Designing an antibody Fv against an XcyI family restriction endonuclease

The target, an XcyI family restriction endonuclease from Cyanophyceae: MLANHTSILFSSEPDISLLSNQGTTVGVIEVKGGADPAGALERYGAAKKSFESAFRKNSEVRTILVASCITSEVHTRIQNDSTISAYFNLTEILSENSRQYDSFIQEVFSLLQA

The starting Fv, numbered sequentially along each chain: VH: QVQLVQSGAEVKKPGSSVKVSCKASGGTLSKSVVSWVRQAPGQGLEWMGGIEVENGKTNYAQKFQGRVTITADESSAYMELSSLRSEDTAVYYCATELHRDDAKAYGYWGQGTLVTVSS VL: DIQMTQSPSTLSASVGDRVTITCRASQNVNVNLAWYQQKPGKAPNLLIYKARWRLTGVPSRFSGSGSGTEFTLTISSLQPDDLATYYCQQSYHLYTFGQGTKVEVK

Predicted structure:
Amino acid sequence: MLANHTSILFSSEPDISLLSNQGTTVGVIEVKGGADPAGALERYGAAKKSFESAFRKNSEVRTILVASCITSEVHTRIQNDSTISAYFNLTEILSENSRQYDSFIQEVFSLLQA
Amino acid sequence: QVQLVQSGAEVKKPGSSVKVSCKASGGTLSKSVVSWVRQAPGQGLEWMGGIEVENGKTNYAQKFQGRVTITADESSAYMELSSLRSEDTAVYYCATELHRDDAKAYGYWGQGTLVTVSS
Amino acid sequence: DIQMTQSPSTLSASVGDRVTITCRASQNVNVNLAWYQQKPGKAPNLLIYKARWRLTGVPSRFSGSGSGTEFTLTISSLQPDDLATYYCQQSYHLYTFGQGTKVEVK
Repeated sequence: MLANHTSILFSSEPDISLLSNQGTTVGVIEVKGGADPAGALERYGAAKKSFESAFRKNSEVRTILVASCITSEVHTRIQNDSTISAYFNLTEILSENSRQYDSFIQEVFSLLQA
Repeated sequence: QVQLVQSGAEVKKPGSSVKVSCKASGGTLSKSVVSWVRQAPGQGLEWMGGIEVENGKTNYAQKFQGRVTITADESSAYMELSSLRSEDTAVYYCATELHRDDAKAYGYWGQGTLVTVSS
Repeated sequence: DIQMTQSPSTLSASVGDRVTITCRASQNVNVNLAWYQQKPGKAPNLLIYKARWRLTGVPSRFSGSGSGTEFTLTISSLQPDDLATYYCQQSYHLYTFGQGTKVEVK
């Protein structure tokens, strides 16, 4: 529990849940660290199932995908997928002085009202 | 938290060129897509073109092809418009996309640069 | 090029009214549609991306919907601060803005 009574919950599905001070899930984050292009579509599909489950609980939940390796086909699917609110590249987030890191952190803290 | 600061207003004669600058502050443009959007007085927004700063790839609206050149480095972007006409009088904005790979929307805008073309 | 047509061009509404602005693309743009608010003398501000997602900090009275060729921006309860011109923008192929919808408060 954070100082403003919001919470970050780690689990197997979704990987990370962001909870309001009232216990409502306001954000879910799926982290896919696989580096192989061949598995990219399957990893996207798994994340999408998790997001759809979160939507059933809160239709305004923010669904964030963080992945290290995607194909151009998966990237196009993500761009056309209204069930994903944001996608961040894991390698870019981890790089020094990353704009994606700053954007990702701002998204998380905004959802937690921090 | 990037701020985009543009160069000052300019008055130009028909037939000349203008180069407007857009400087990033509080960050870098190195991984950004920077676009230029203009707005003539009382008119709507018009996309002119953009640049992927990392690789230098440009795209231009067909209307401006051959008259516009967009360049950038890690700290600044530039738009040069040649063969100016009175209808090029407008406020010129630079803008960058959200810093994520899934959305092509302009989350950050410069303050605008008025370019007036008159004889 | 993909043309974006907004309707209406101008609307007047009272505080508290539900306001709907539509945007039509000449071709399928999937969900690659953003909405901007511009107040006089200011740069545009992004409200909604990917047709439906409010940017963080945008009031919840703003909502977006649609896919393909027809999109709507809805203001559920118009406030005085919502006096502005609203633009849609496709990003499916290059970028194209709609011509704008000016919203006036009666």

All structures and outcomes here came from computational prediction of the binding interface, not from measurement.

1. The first candidate changed light Arg52 to Ile, in CDR-L2, and was predicted to be severely damaging. The arginine had rested against Ser82 in a target loop, and without it the Fv could not be placed reliably. That modest contact did not explain so large an effect. The starting design remained the current lead.

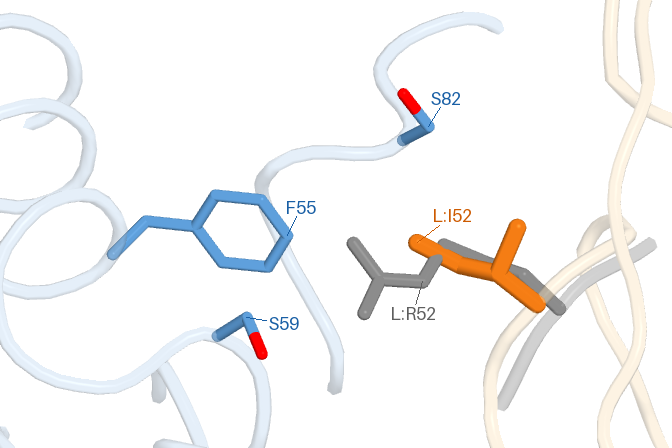
Light Arg52 to Ile near target Phe55, Ser59 and Ser82, with the old side chain gray, the new one orange and the target blue. Each close-up shows one of several predicted models, with close polar atoms joined by dashes; only those that persist from model to model count as bonds in the text.

2. Light Arg54 to Gln, also in CDR-L2, was predicted to be harmless, though not helpful, and was not kept. The salt bridge to target Glu60 disappeared, while the hydrogen bond from the light backbone to target Arg62 survived. The salt bridge therefore seemed dispensable.

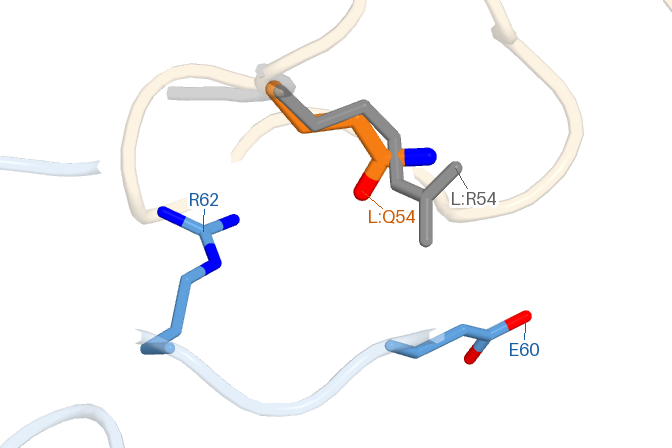
Light Arg54 to Gln, with target Glu60 and Arg62.

3. A candidate combining heavy Asp102 to Arg, light Asn30 to Pro and light Trp53 to Phe ranked worse. In CDR-H3, Arg102 gained a salt bridge to target Glu107 but lost the aspartate's hydrogen bond to the target Tyr87 backbone. In CDR-L1, Pro30 could not hydrogen-bond to target Asn80. Phe53 touched the same surface as tryptophan but, lacking a ring NH, gave up the bonds to the backbone of target Ser82 and Ile84. Lost hydrogen bonds plausibly mattered, though no single mutation could be blamed.

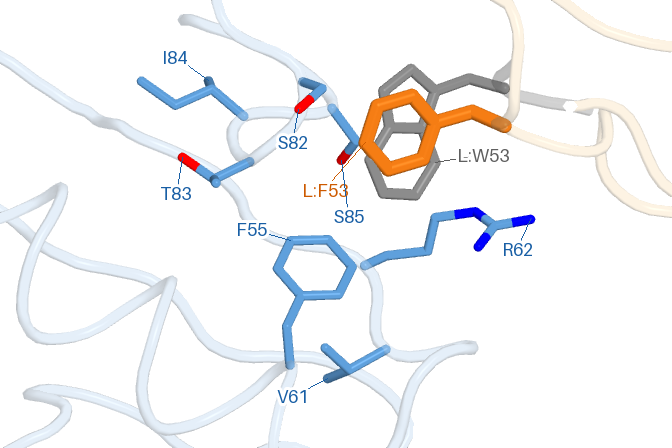
Light Trp53 to Phe among target Phe55, Arg62, Ser82, Ile84 and Ser85.

4. Heavy Asp101 to Arg was predicted to weaken binding. The aspartate's backbone had bonded to target His75 and paired with the strand backbone at target Tyr87, while the residue also bonded to target Gln100. Arginine held no lasting contact, and its heavy neighbours Arg100 and Asp102 lost backbone partners on the target. The long, positive side chain probably unseated this stretch of CDR-H3.

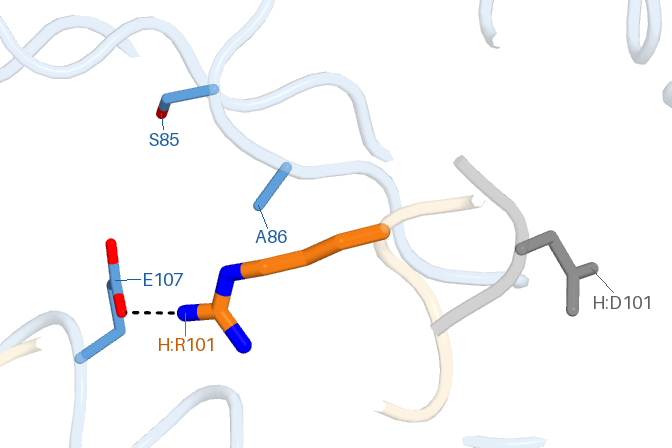
Heavy Asp101 to Arg near target Ser85, Ala86 and Glu107, with the old binder overlaid on the new pose.

5. Light Arg52 to Glu was predicted to destabilize the complex greatly. The contact with target Ser82 gave way to an uncertain binding mode. Since neutral isoleucine had also fared badly, charge reversal alone was an insufficient explanation, and something particular to arginine seemed to matter.

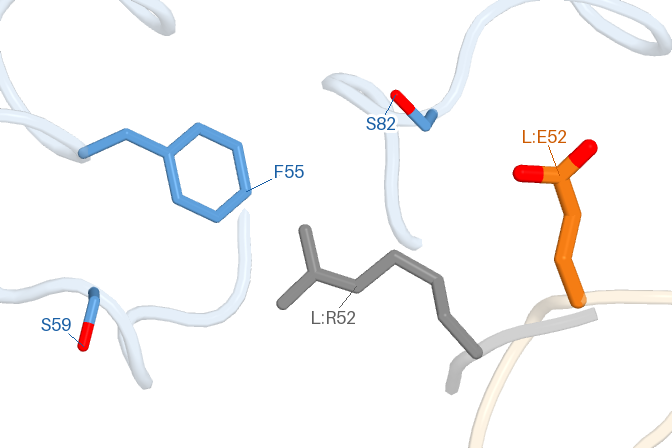
Light Arg52 to Glu beside target Phe55, Ser59 and Ser82.

6. With heavy His99 to Asp, in CDR-H3, the candidate was predicted to bind more tightly. Histidine had lain against target Arg99, on a helix, and hydrogen-bonded to it. Aspartate stayed in contact and formed a salt bridge, so pairing opposite charges was the likely benefit. This candidate became the current lead.

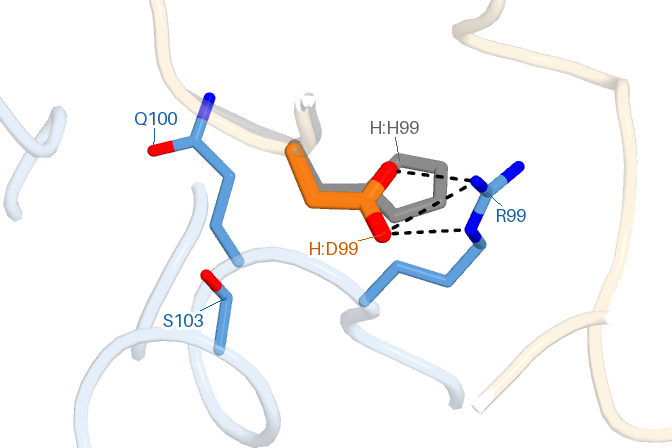
Heavy His99 to Asp, with target Arg99, Gln100 and Ser103.

7. Heavy Asp102 to Asn together with light Tyr92 to His was predicted to be tolerated, with no clear gain, and the current lead stood. Asn102 preserved the hydrogen bond to the target Tyr87 backbone and added contacts with target Ile78 and Gln79. In CDR-L3, Tyr92 had only grazed target Asn80, so histidine's lack of contact probably cost little. Heavy position 102 apparently did not need a charge.

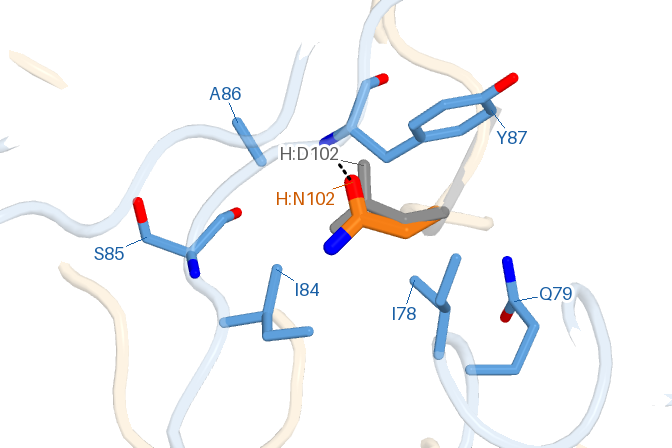
Heavy Asp102 to Asn near target Ile78, Gln79, Ala86 and Tyr87.

8. The next candidate carried heavy Gly27 to Leu, heavy Asp99 to Leu and light Val31 to Ala, and it ranked far worse. Both leucines lay against target Arg99, but the salt bridge was gone. In CDR-L1, Ala31 touched target Ser82 instead of Asn80, and heavy Asp101 lost its backbone pairing with target Tyr87. Greasy contact was probably a poor substitute for charge pairing, although the mutations were not separated.

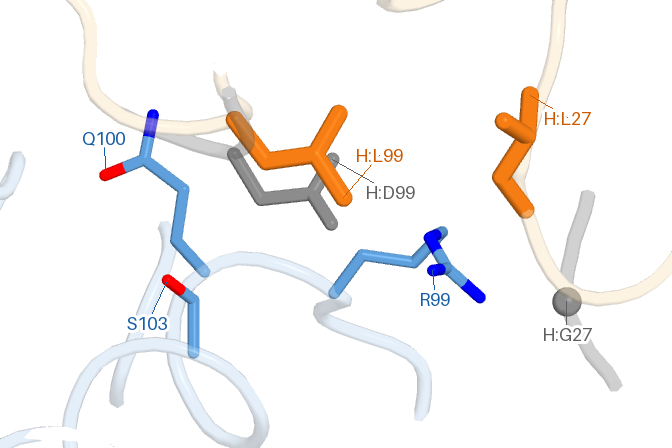
Heavy Asp99 to Leu and heavy Gly27 to Leu around target Arg99, Gln100 and Ser103.

9. Light Asn32 to Ala, in CDR-L1, ranked about level with the current lead and was not adopted. The hydrogen bond to target Asn80 vanished, while one appeared between heavy Thr96 and target Arg99. Either the lost bond was worth little or the new one offset it.

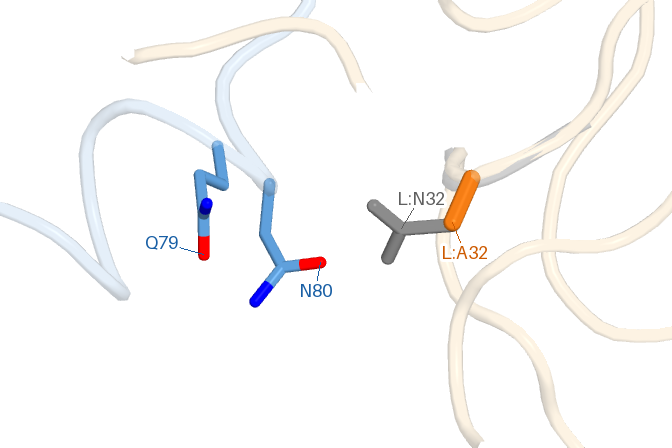
Light Asn32 to Ala, with target Gln79 and Asn80.

10. Light Asn30 to Asp, light Arg52 to Asp and light Tyr92 to Arg were together predicted to be very harmful. The original residues had touched target Asn80 and Ser82, but the candidate yielded no dependable complex to inspect. Earlier results suggested that losing light Arg52 could have sufficed, without clearing the other mutations.

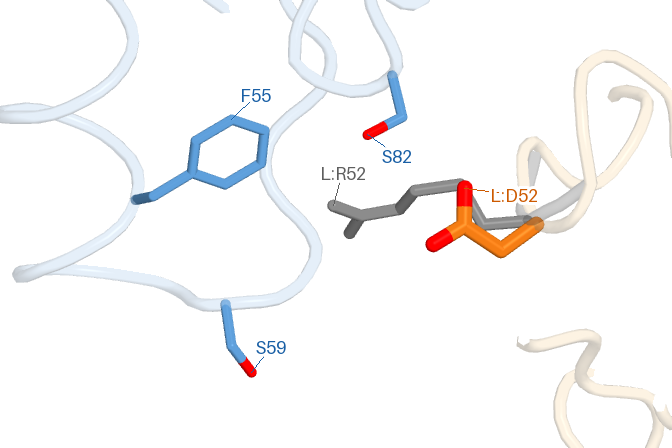
Light Arg52 to Asp near target Phe55, Ser59 and Ser82, with the variant overlaid on the earlier design's pose.

11. After light Arg54 to Asp, the Fv was predicted to bind far more weakly. Where arginine had engaged target Glu60 and Arg62, no trustworthy arrangement remained. Neutral glutamine had been tolerated, so the likely problem was a negative charge facing Glu60, more than the missing salt bridge.

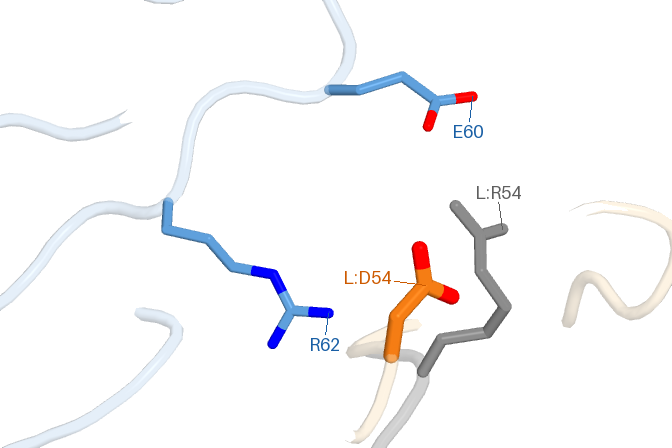
Light Arg54 to Asp near target Glu60 and Arg62, with the variant overlaid on the earlier design's pose.

12. Heavy Asp102 to His with light Lys50 to Arg was predicted to be highly damaging. His102 still touched target Tyr87 but no longer bonded to its backbone, and heavy Asp101 lost its pairing there too. In CDR-L2, Lys50 had bonded to the backbone of target Ile78, Asp81 and Ile84, where a helix runs into a loop. Arginine reached Ile84 and Ser85 instead. Its flat, broad head may have fitted this site less well than lysine's compact amine, but either mutation could have been responsible.

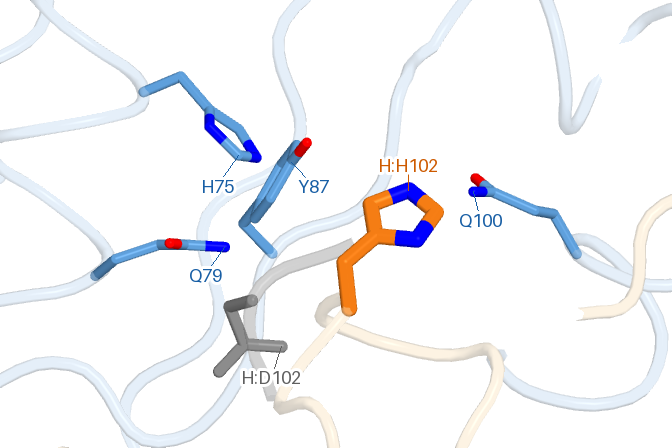
Heavy Asp102 to His near target His75, Gln79, Tyr87 and Gln100, with the old binder overlaid on the new pose.

13. Light Val31 to Lys ranked far worse. Lysine touched target Asn80 as valine had, but neighbouring light Asn30 lost its hydrogen bond to that residue. A long, charged side chain may have disturbed CDR-L1, though the contacts did not account for the size of the drop.

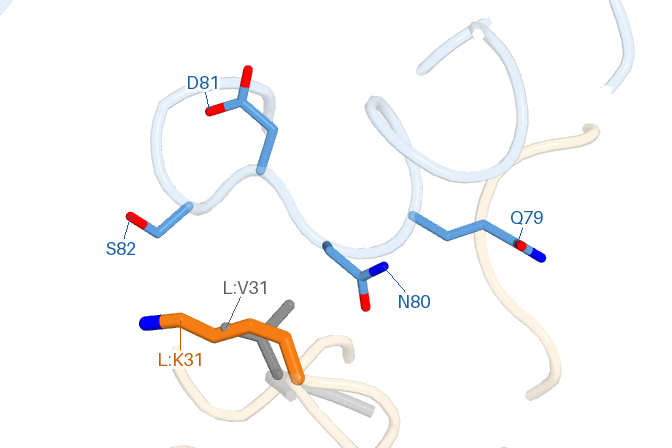
Light Val31 to Lys beside target Gln79, Asn80, Asp81 and Ser82.

14. Heavy Arg100 to Tyr plus light Val31 to Ile was predicted to be advantageous. In the current lead, Arg100 had merely lain against target Ala86 and Phe88, without the salt bridge to target Glu107 seen at the start. Tyrosine kept those contacts and hydrogen-bonded to Glu107. Ile31, a little larger than valine, spread from target Asn80 onto Asp81 and Ser82. Either could have improved the fit, and both were carried forward in the new current lead.

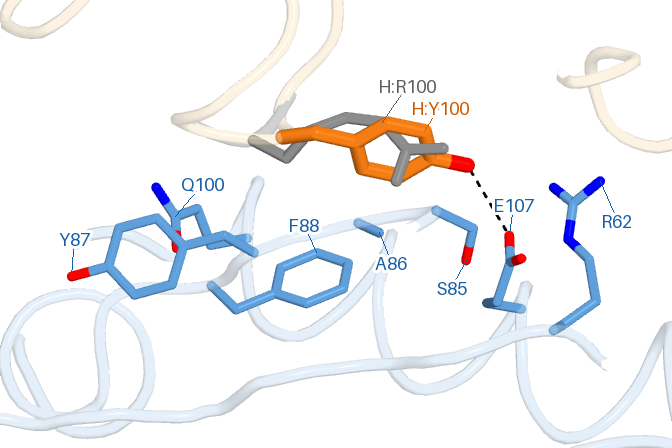
Heavy Arg100 to Tyr, with target Ala86, Tyr87, Phe88 and Glu107.

15. The combination of heavy Thr96 to Asp, heavy Asp102 to Tyr and light Lys50 to Thr was predicted to destabilize the complex severely. Asp96 turned a glancing contact with target Arg99 into a salt bridge. However, Tyr102 lost the bond to the target Tyr87 backbone, and the short Thr50 made none of lysine's contacts. Those losses probably outweighed the new charge pair, and the current lead stayed.

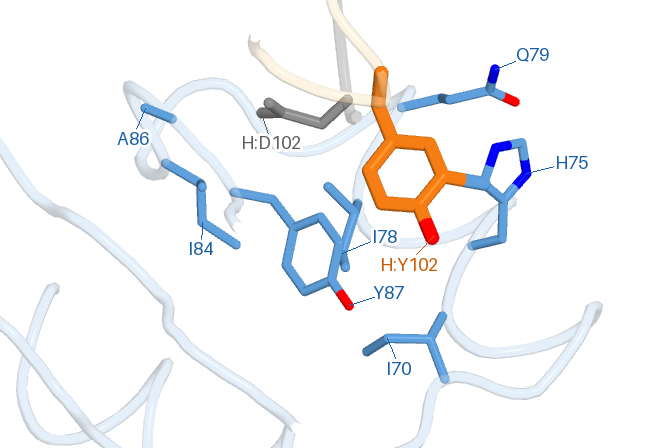
Heavy Asp102 to Tyr among target His75, Ile78, Gln79 and Tyr87.

16. Heavy Ser32 to Asp, heavy Asp101 to Leu and light Asn32 to Gln were jointly predicted to stabilize the complex. In CDR-H1, Asp32 replaced a hydrogen bond to target Arg99 with a salt bridge. Leu101 gave up the hydrogen bond to target Gln100 but, unlike arginine, kept the backbone bonds to His75 and Tyr87, and it nestled against Tyr87, Phe88, Asn89 and Gln100. The longer light Gln32 reached the target Gln79 backbone. Heavy Lys31 lost its salt bridge to target Glu92. The gain belonged to the set as a whole, which became the current lead.

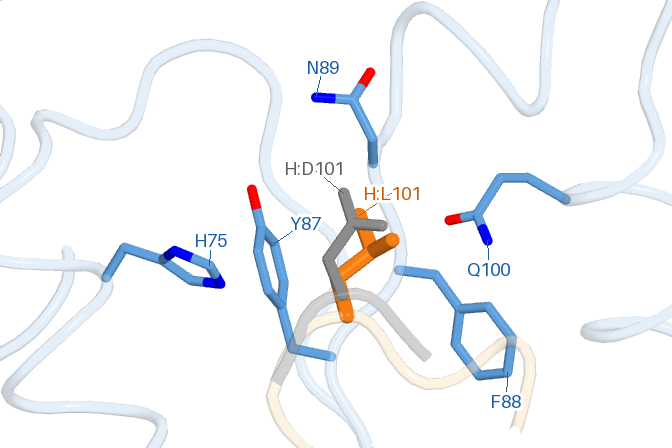
Heavy Asp101 to Leu among target His75, Tyr87, Phe88, Asn89 and Gln100.

That last candidate was the best overall and ranked far better than the start, with a confidently predicted interface. It carried heavy Asp32, Asp99, Tyr100 and Leu101, and light Ile31 and Gln32.

Its sequence: VH: QVQLVQSGAEVKKPGSSVKVSCKASGGTLSKDVVSWVRQAPGQGLEWMGGIEVENGKTNYAQKFQGRVTITADESSAYMELSSLRSEDTAVYYCATELDYLDAKAYGYWGQGTLVTVSS VL: DIQMTQSPSTLSASVGDRVTITCRASQNVNIQLAWYQQKPGKAPNLLIYKARWRLTGVPSRFSGSGSGTEFTLTISSLQPDDLATYYCQQSYHLYTFGQGTKVEVK

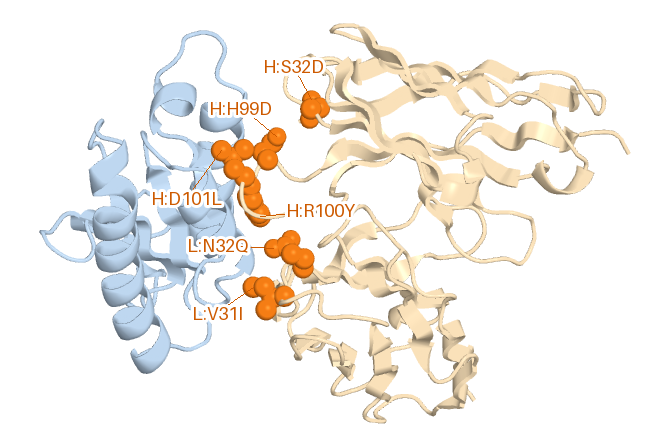
The whole final complex, with the target pale blue, the binder pale orange and side chains that differ from the start as orange spheres.

On the heavy chain, the predictions favored negative charge facing target Arg99, most clearly aspartate at position 99, with another at 32 in the best design. Along the target strand from Ala86 to Asn89, they favored preserved backbone bonding. Tyrosine at heavy 100 and leucine at heavy 101 suited that surface, though each arrived with other mutations, while arginine at 101 was unfavorable. Heavy 102 appeared to need a small polar residue, aspartate or asparagine, that could bond to the target Tyr87 backbone; larger residues there occurred only in candidates that ranked worse.

On the light chain, the predictions favored keeping Arg52, and probably Lys50 and Trp53, whose amine and ring NH could bond to the exposed target backbone between Ile78 and Ile84. Light 54 could be positive or neutral, but an acid facing target Glu60 was best avoided. Beside target Asn80, they favored a branched hydrophobic residue at light 31 over lysine, while light 32 was more forgiving.